Mutating a minibinder against nitroreductase

The target is nitroreductase: MLSIEQRITSVVPSLVEEAATAPSMHNAQPWRFVHRSGTNLLSLYGDPDRAMPVGDPDHRGLHIGCGAALLNLRVAAVHRGWEPVARLLPDHRDPWRLADVRLEDSGNGDSTGLSDLAAAGMARPSTPDT

The starting binder, 78 residues long: MRSLREELRLIAEIIEDIRRNAKSERERRLADLYSAIEYGYYAKKKPPPPSLIDFLLRHSKRERNRRVLERIREEKRR

Backbone model:
Amino acid sequence: MLSIEQRITSVVPSLVEEAATAPSMHNAQPWRFVHRSGTNLLSLYGDPDRAMPVGDPDHRGLHIGCGAALLNLRVAAVHRGWEPVARLLPDHRDPWRLADVRLEDSGNGDSTGLSDLAAAGMARPSTPDT
Amino acid sequence: MRSLREELRLIAEIIEDIRRNAKSERERRLADLYSAIEYGYYAKKKPPPPSLIDFLLRHSKRERNRRVLERIREEKRR
């Protein structure tokens, strides 16, 4: 029987894989996910080294792509019975830490507002359209 | 603002307005991060989640947009 922390650790690779199917400007995939084993926290970082300095000078494309990856991650978590509580731009001192996602055990409520997408399937359409 | 398609188009316009008139980098970056959430609901033809509406209300400066967002929120609660 797996502990809650072990169940979270075992599911993280599949969540990240689903998140990585998100569209991104120039297929840059400008996201990096970090999970510390033994916690319920997944952090999303933007990777400015993947940004296109001419085509994406204020990192708008980076942020939109990372937002799409975050959405896909959260939908995947709901599909697997976790409530993905997100906090955007959680650390003023690290501007590239774009989101913290805490995986909470599902309760009676849907505080994230993502249940509609989870019920209909994954957030990504069969045709990317970013 | 009765149809879902019109509602989502208006929400996209409001996000762009917030982004263009952002008074801080944080506000601009939040608008960009939230654009993908709106986009996912648009592509799936689903109503926007309450958390997106709440974000838009917190960051919308234009009275017209606030009135529209409040109406959308009220309609969703029925």
């Amino acid at each position: 029987m797996l502990s809650i922390e072990q169940r979270i650790t075992s599911v993280v690779p599949s969540l990240v894989e689903e998140a990585a199917t998100a569209p991104s400007m120039h297929n840059a995939q400008p996201w990096r996910f970090v999970h510390r084993s033994g916690t319920n926290l997944l952090s999303l970082y933007g990777d400015p080294d993947r940004a296109m300095p001419v085509g994406d000078p204020d990192h708008r494309g980076l942020h939109i792509g990372c937002g799409a990856a975050l959405l896909n991650l959260r939908v995947a978590a709901v599909h697997r019975g976790w409530e993905p509580v997100a906090r955007l731009l959680p650390d003023h001192r690290d501007p590239w830490r774009l989101a913290d996602v805490r995986l909470e055990d599902s309760g009676n409520g849907d505080s994230t507002g993502l249940s509609d997408l989870a019920a209909a399937g994954m957030a990504r359409p069969s045709t990317p359209d970013t | 603002m009765r149809s879902l398609r019109e509602e989502l188009r208006l929400i996209a316009e409001i996000i762009e307005d917030i982004r263009r008139n952002a008074k801080s980098e944080r506000e601009r970056r939040l608008a960009d991060l939230y654009s993908a959430i709106e986009y996912g609901y648009y592509a799936k033809k689903k109503p926007p989640p309450p958390s997106l509406i709440d974000f838009l209300l917190r960051h919308s400066k234009r009275e017209r947009n606030r009135r529209v967002l409040e109406r959308i929120r009220e309609e969703k609660r029925r």

All structures and binding outcomes here are computed predictions, not measurements.

Round 1. With R29D, the predicted association with the target deteriorates sharply relative to the starting design, our first baseline. Arg29, on the binder's second helix, lies against the target's His63, Leu89 and Pro95, hydrogen-bonding to His63 and the Pro95 backbone. The mutant cannot be placed reliably on the target. Aspartate is probably too short to cover that surface, and it cannot donate hydrogen bonds as arginine does.

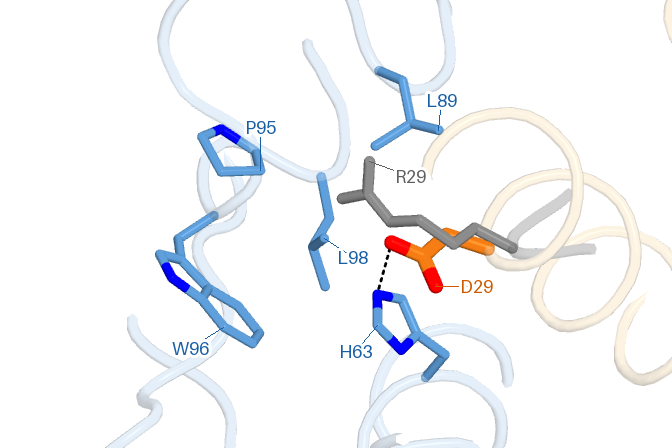
R29D beside target His63, Leu89 and Pro95, with the old side chain in gray, the new one in orange and target residues in blue. Here and below, any dashes link polar atoms that lie close in one sampled model; a bond that most other predictions lack is treated as absent in the text.

Round 2. For the D17E variant, we'd expect stronger binding than the baseline's. Position 17, on the binder's first helix, makes no consistent target contact as either acid. The pose shifts, however, bringing binder Ser35 against target Ile64, and binder Tyr39 against target Pro23 and Ala68. The effect looks indirect, and the contacts don't explain how one extra methylene produces it. D17E is carried forward.

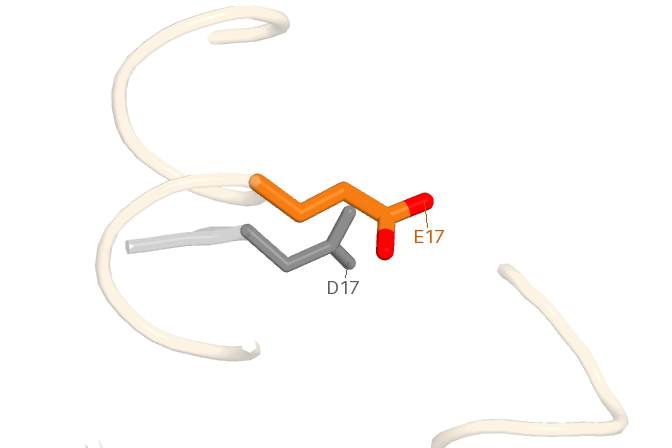
D17E, with no target residue close enough to be drawn.

Round 3. R26K/L33V/P49R, compared with the baseline, is predicted to reduce affinity greatly. On the binder's second helix, Arg26 rests on target Leu89 and hydrogen-bonds to its backbone, while Leu33 sits against target His63 and Leu89. Binder Pro49, in a loop, has no regular contact. No convincing complex emerges for the variant. Valine has less reach than leucine and suits a helix less well, and lysine may not reproduce the backbone bond, but the three effects can't be separated.

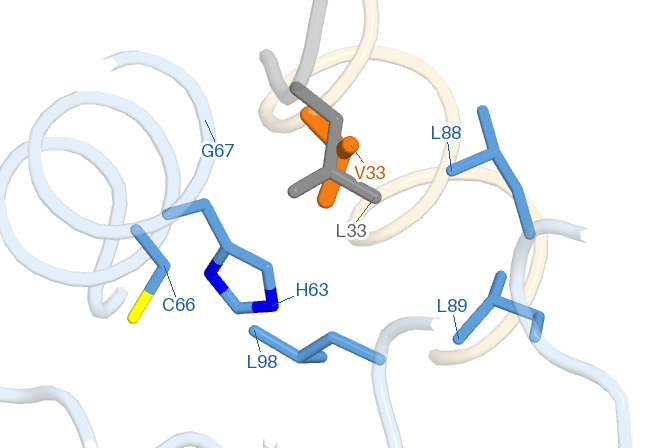
L33V among target His63, Cys66, Leu88, Leu89 and Leu98.

Round 4. With E16R/L30Q/A36R installed, the design should prove a far inferior binder, by prediction. In the baseline, binder Glu16 on the first helix forms a salt bridge with target Arg60. On the second helix, Leu30 covers target Leu88 and Leu89, and Ala36 sits against target Ala68. The variant has no well-defined binding mode. Any of the mutations could be responsible: one puts like charges together, one makes a hydrophobic contact polar, and one brings bulk to a close approach between helices.

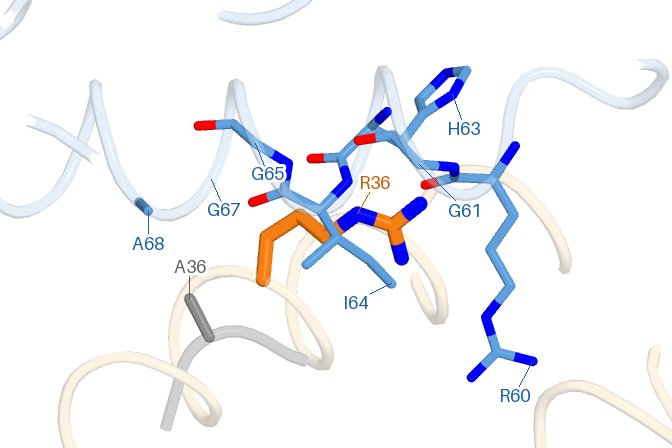
A36R near target Ile64, Gly67 and Ala68, with the variant superimposed on the baseline pose.

Round 5. In the modelled complex, R19E is a strongly affinity-reducing change. Arg19, on the binder's first helix, pairs with target Asp58 and leans on target Arg60 despite their shared charge. With glutamate, the binder's placement becomes uncertain. One might have expected an acid to suit Arg60, but repulsion from Asp58 may outweigh that, and the shorter side chain offers less surface for packing.

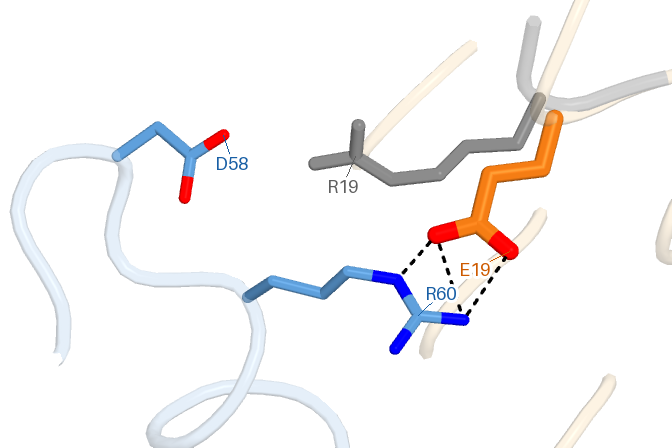
R19E next to target Asp58 and Arg60.

Round 6. According to the prediction, the E16M/D32A variant binds much worse than the baseline. Binder Glu16 and Asp32 form salt bridges to target Arg60 from separate helices, and Asp32 also touches target His63. The variant finds no dependable pose. Removing both carboxylates leaves Arg60 without a counter-charge from either helix, which is a plausible cause, though we can't say which loss matters more.

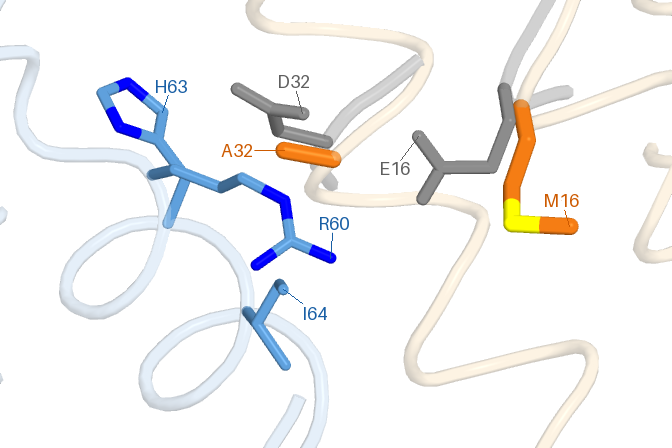
E16M and D32A around target Arg60, His63 and Ile64.

Round 7. With Y34F/A36D/K44A, the computed association deteriorates severely. All three positions lie on the binder's second helix: Tyr34 rests on target Leu88, Ala36 meets target Ala68, and Lys44 only grazes target Leu71 and Asn72. The model cannot settle on a complex. Phenylalanine keeps the ring and Lys44 has little contact to lose, so I suspect the charge pushed against Ala68, although A36D is not tested alone.

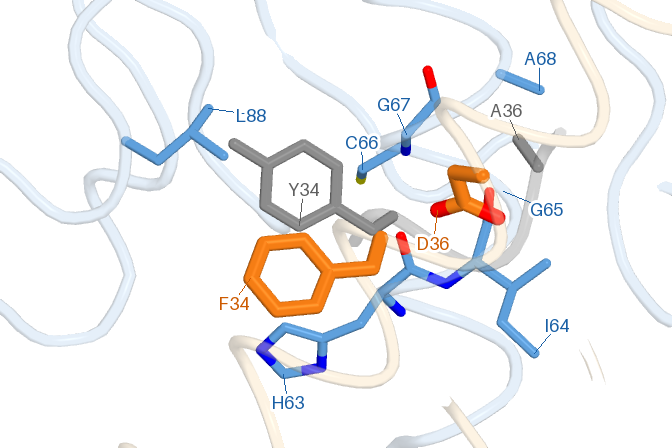
Y34F and A36D near target Gly67, Ala68 and Leu88, with the variant superimposed on the baseline pose.

Round 8. For the L30K variant, we'd expect much weaker binding than the baseline's. This time the binder's Leu30 is the only residue changed, and the interface is no longer predicted with any assurance. Leucine is a natural partner for target Leu88 and Leu89, whereas lysine brings a charge that is costly to bury. Together with the glutamine in round 4, this suggests that the site needs a nonpolar side chain.

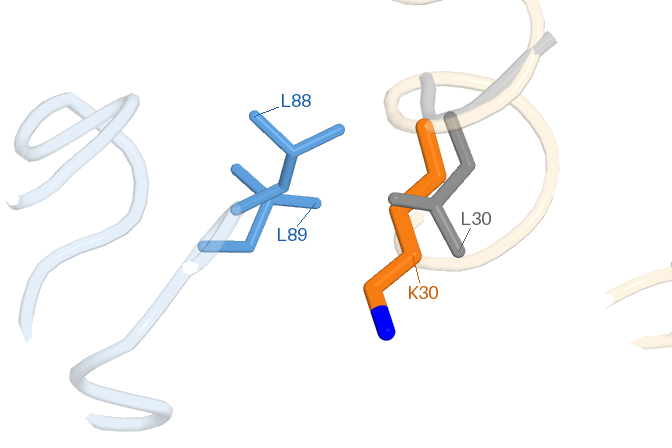
L30K beside target Leu88 and Leu89.

Round 9. E16D/Y39F/K46H is predicted to reduce affinity relative to the baseline. The pose moves, and binder Asp16 only brushes target Arg60, where the longer glutamate made a salt bridge. Binder Tyr39 contacts target Pro23, Ala68, Leu71 and Asn72, with a hydrogen bond to the last, but Phe39 holds none of these. In the binder's loop, His46 touches target Ala120, replacing lysine's contact with Leu117 and its bond to the Thr112 backbone. Three polar interactions disappear together, and the cost may be shared.

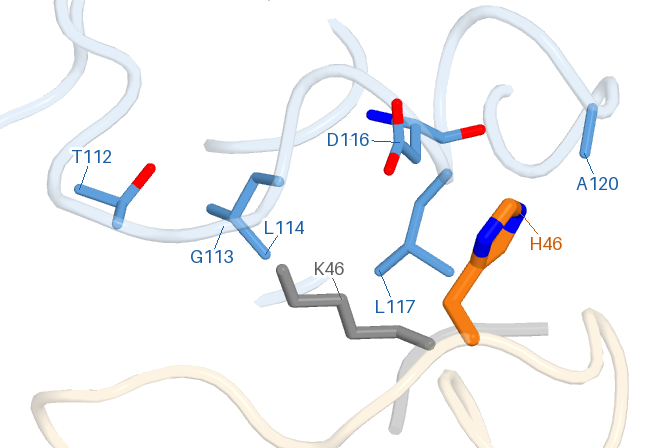
K46H near target Thr112, Leu117 and Ala120.

Round 10. With D32Y installed, the model anticipates a far inferior binder. Binder Tyr32 still lies against target Arg60 and His63 and gains a hydrogen bond to target Asp58, but aspartate's salt bridge is gone. As the pose shifts, binder Glu16 and Arg19 also lose their respective salt bridge and packing with Arg60, and Ser35 leaves target Ile64. New contacts, including binder Arg26 with target His92 and binder Ala36 with Ile64, apparently don't compensate. A bulky neutral ring seems to disrupt the whole arrangement around Arg60.

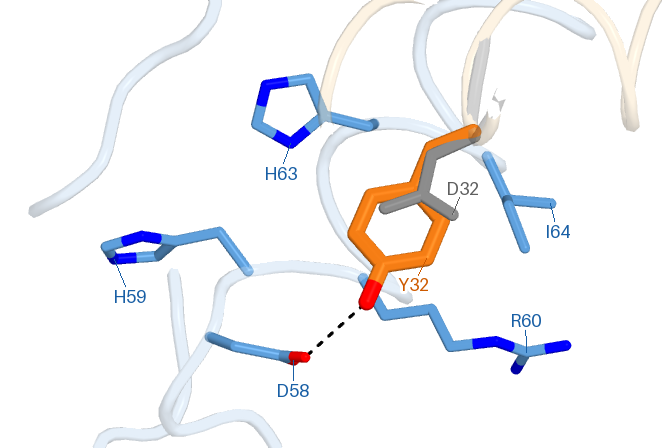
D32Y among target Asp58, Arg60, His63 and Ile64.

Round 11. For the predicted complex, R29H is a heavily affinity-reducing change. Histidine can donate a hydrogen bond, unlike the aspartate tried here earlier, yet it too leaves the binder without a credible position on the target. A compact ring probably cannot reach both target His63 and the Pro95 backbone while also covering Leu89, as the long, flexible arginine does.

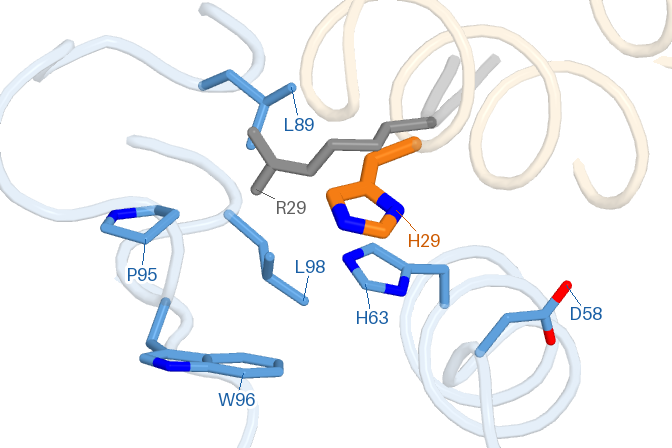
R29H near target His63, Leu89 and Pro95.

Round 12. According to the prediction, D32S/Y39F/K45E binds worse than the baseline. Binder Ser32 keeps contact with target His63 but lets go of Arg60, and Phe39 again makes no lasting contact. Position 45, in the binder's loop, has no steady partner before or after. In the shifted pose, binder Tyr41 gains target Leu114 and Leu117 and Arg26 gains His92, while Ser35 loses Ile64. The missing salt bridge and tyrosine hydroxyl are both plausible causes. The penalty is milder than with D32Y, perhaps because serine adds no bulk.

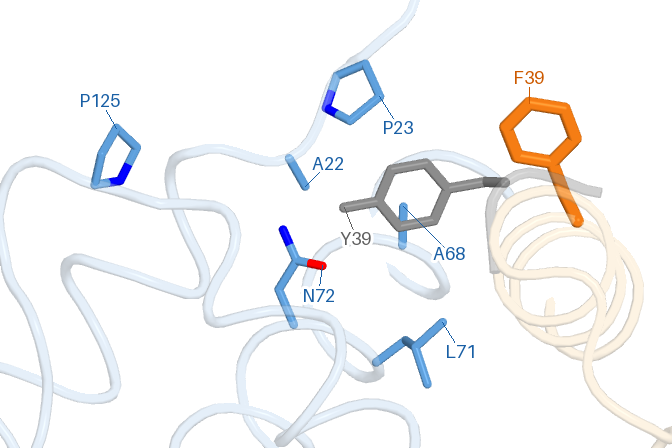
Y39F near target Pro23, Ala68, Leu71 and Asn72.

Round 13. With R19W/G40Q/K46E, the modelled association improves. Binder Trp19 gives up the salt bridge to target Asp58 but still lies on Arg60, now without charge repulsion, and aromatic rings generally stack well with arginine. On the binder's second helix, Gln40 packs against target Leu71, which glycine scarcely reached. Binder Glu46 loses target Thr112 and Leu117 and merely skims Val75. The pose adjusts, with binder Asp32 replacing Ser35 against target Ile64, and binder Lys44 meeting Leu71. No single mutation can take the credit, but the Asp58 bridge is evidently dispensable here. All three enter the baseline.

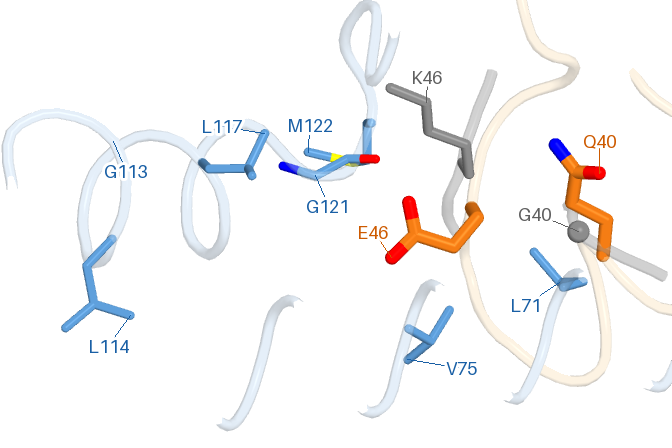
G40Q and K46E near target Leu71, Val75 and Leu117.

Round 14. For the R29M/D32Q/P47V variant, we'd expect binding far weaker than the new baseline's. Here binder Arg29 hydrogen-bonds to target His63, and Asp32 bridges to target Arg60 while touching His63 and Ile64. Pro47, in the binder's loop, has no persistent contact. The variant yields no trustworthy complex. Methionine has length but no donor, and glutamine is polar but uncharged, so either could explain the result, as could a change in loop shape.

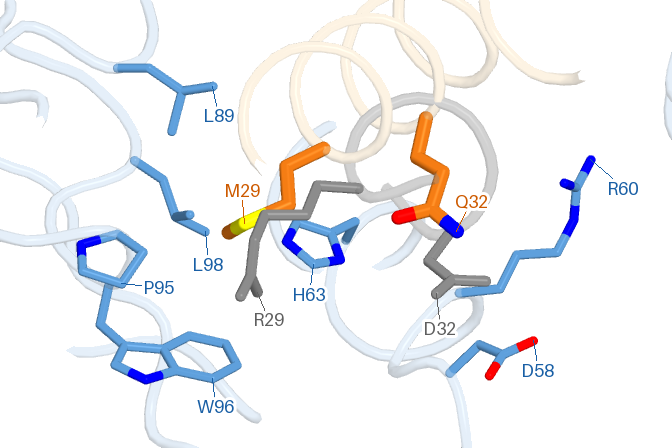
R29M and D32Q near target Arg60, His63, Leu89 and Pro95.

Round 15. A36G/E46K, compared with the baseline, is predicted to enhance affinity. The restored binder Lys46 returns to target Leu117, while Gly36 only lightly touches target Ile64, Gly67 and Ala68. Losing the methyl group may let the helices settle closer: binder Leu33 now reaches target Cys66, Ile37 meets Gly67, and Gln40 hydrogen-bonds to the Ala68 backbone. Binder Tyr39 gives up target Ala68, Leu71 and Asn72, so its hydrogen bond is not essential in this pose. Neither mutation is tested alone, and both are kept.

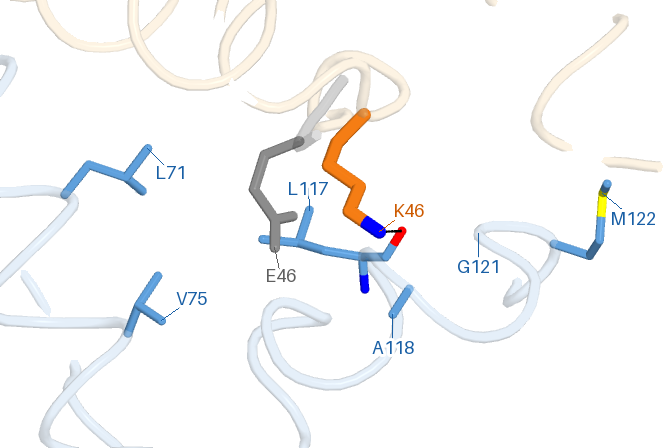
E46K near target Leu71, Val75 and Leu117.

Round 16. With R29F/Y34E installed, we predict a much poorer binder. Baseline Arg29 again spans target His63, Leu89 and Pro95, with its two hydrogen bonds, and binder Tyr34 covers target Leu88. The variant's docking is left unresolved. Phenylalanine can make neither of arginine's bonds, and glutamate puts a charge against a leucine. Both look unfavorable, and their contributions can't be told apart.

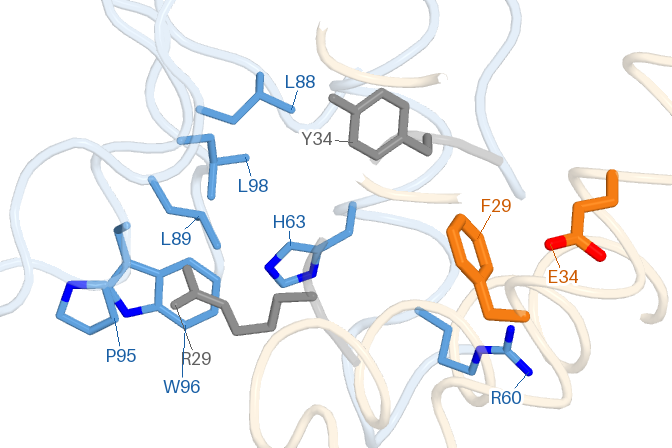
R29F and Y34E near target His63, Leu88, Leu89 and Pro95, with the variant superimposed on the baseline pose.

Round 17. In the computed complex, E16R/Y39E/K46G is a strongly affinity-reducing change. Binder Arg16 has no stable partner, presumably being repelled by target Arg60, with which glutamate paired. Binder Glu39 loses tyrosine's contact with target Pro23 and just grazes Ile64, and Gly46 has no side chain to offer Leu117. In the altered pose, binder Gln40 packs on target Asn72 but drops its bond to the Ala68 backbone. The losses run along the whole interface, so no one mutation can be blamed.

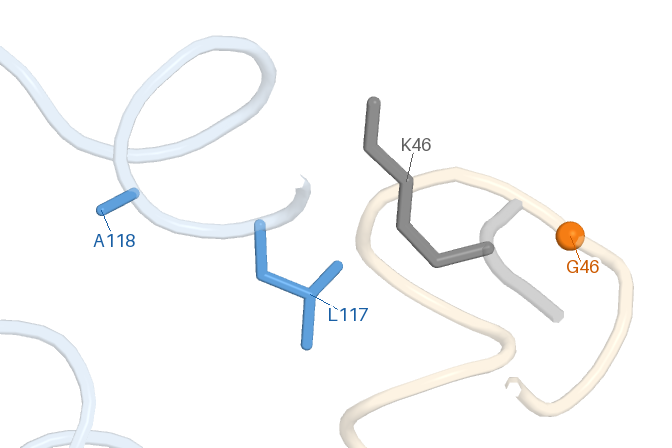
K46G beside target Leu117 and Ala118.

The best design overall comes from round 15. It carries D17E/R19W/A36G/G40Q, has a confidently modelled interface, and is predicted to bind far better than the starting design.

Its sequence: MRSLREELRLIAEIIEEIWRNAKSERERRLADLYSGIEYQYYAKKKPPPPSLIDFLLRHSKRERNRRVLERIREEKRR

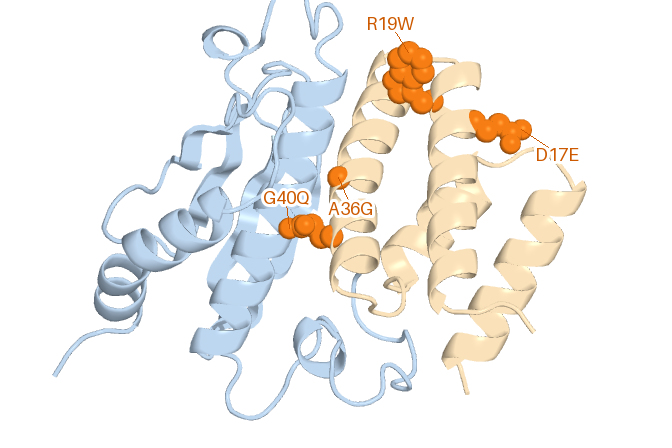
The final complex, with the target in pale blue, the binder in pale orange and side chains that differ from the start as orange spheres.

The predictions favor a binder that surrounds target Arg60 with two acids, Glu16 and Asp32, and a broad side chain at 19, where tryptophan serves. They also favor Arg29, whose reach and hydrogen-bond donors suit target His63 and the Pro95 backbone. Every variant that changes position 16, 29 or 32 is predicted to bind worse, with single mutations supporting the case at 29 and 32.

Next to these, target Leu88, Leu89 and Leu98 appear to want hydrophobic cover from binder Leu30, Leu33 and Tyr34, with Arg26 bonding to the Leu89 backbone. Opposite target Gly67 and Ala68, the models favor a very small residue at binder position 36, with Ile37 packing alongside and Gln40 hydrogen-bonding to the Ala68 backbone and Asn72. Binder Tyr39 covers target Pro23, Tyr41 covers Leu71 and Leu117, and Lys46 adds to the Leu117 contact. Most of these preferences rest on combined mutations or modelled contacts alone. Glu17 is favored by itself, despite having no steady contact.

The predictions argue against replacing Arg29, an acid at 19, a charge at 30 and a bulky neutral ring at 32. More tentatively, they disfavor shortening or reversing the acid at 16, replacing Tyr39, and putting a large or charged side chain at 36.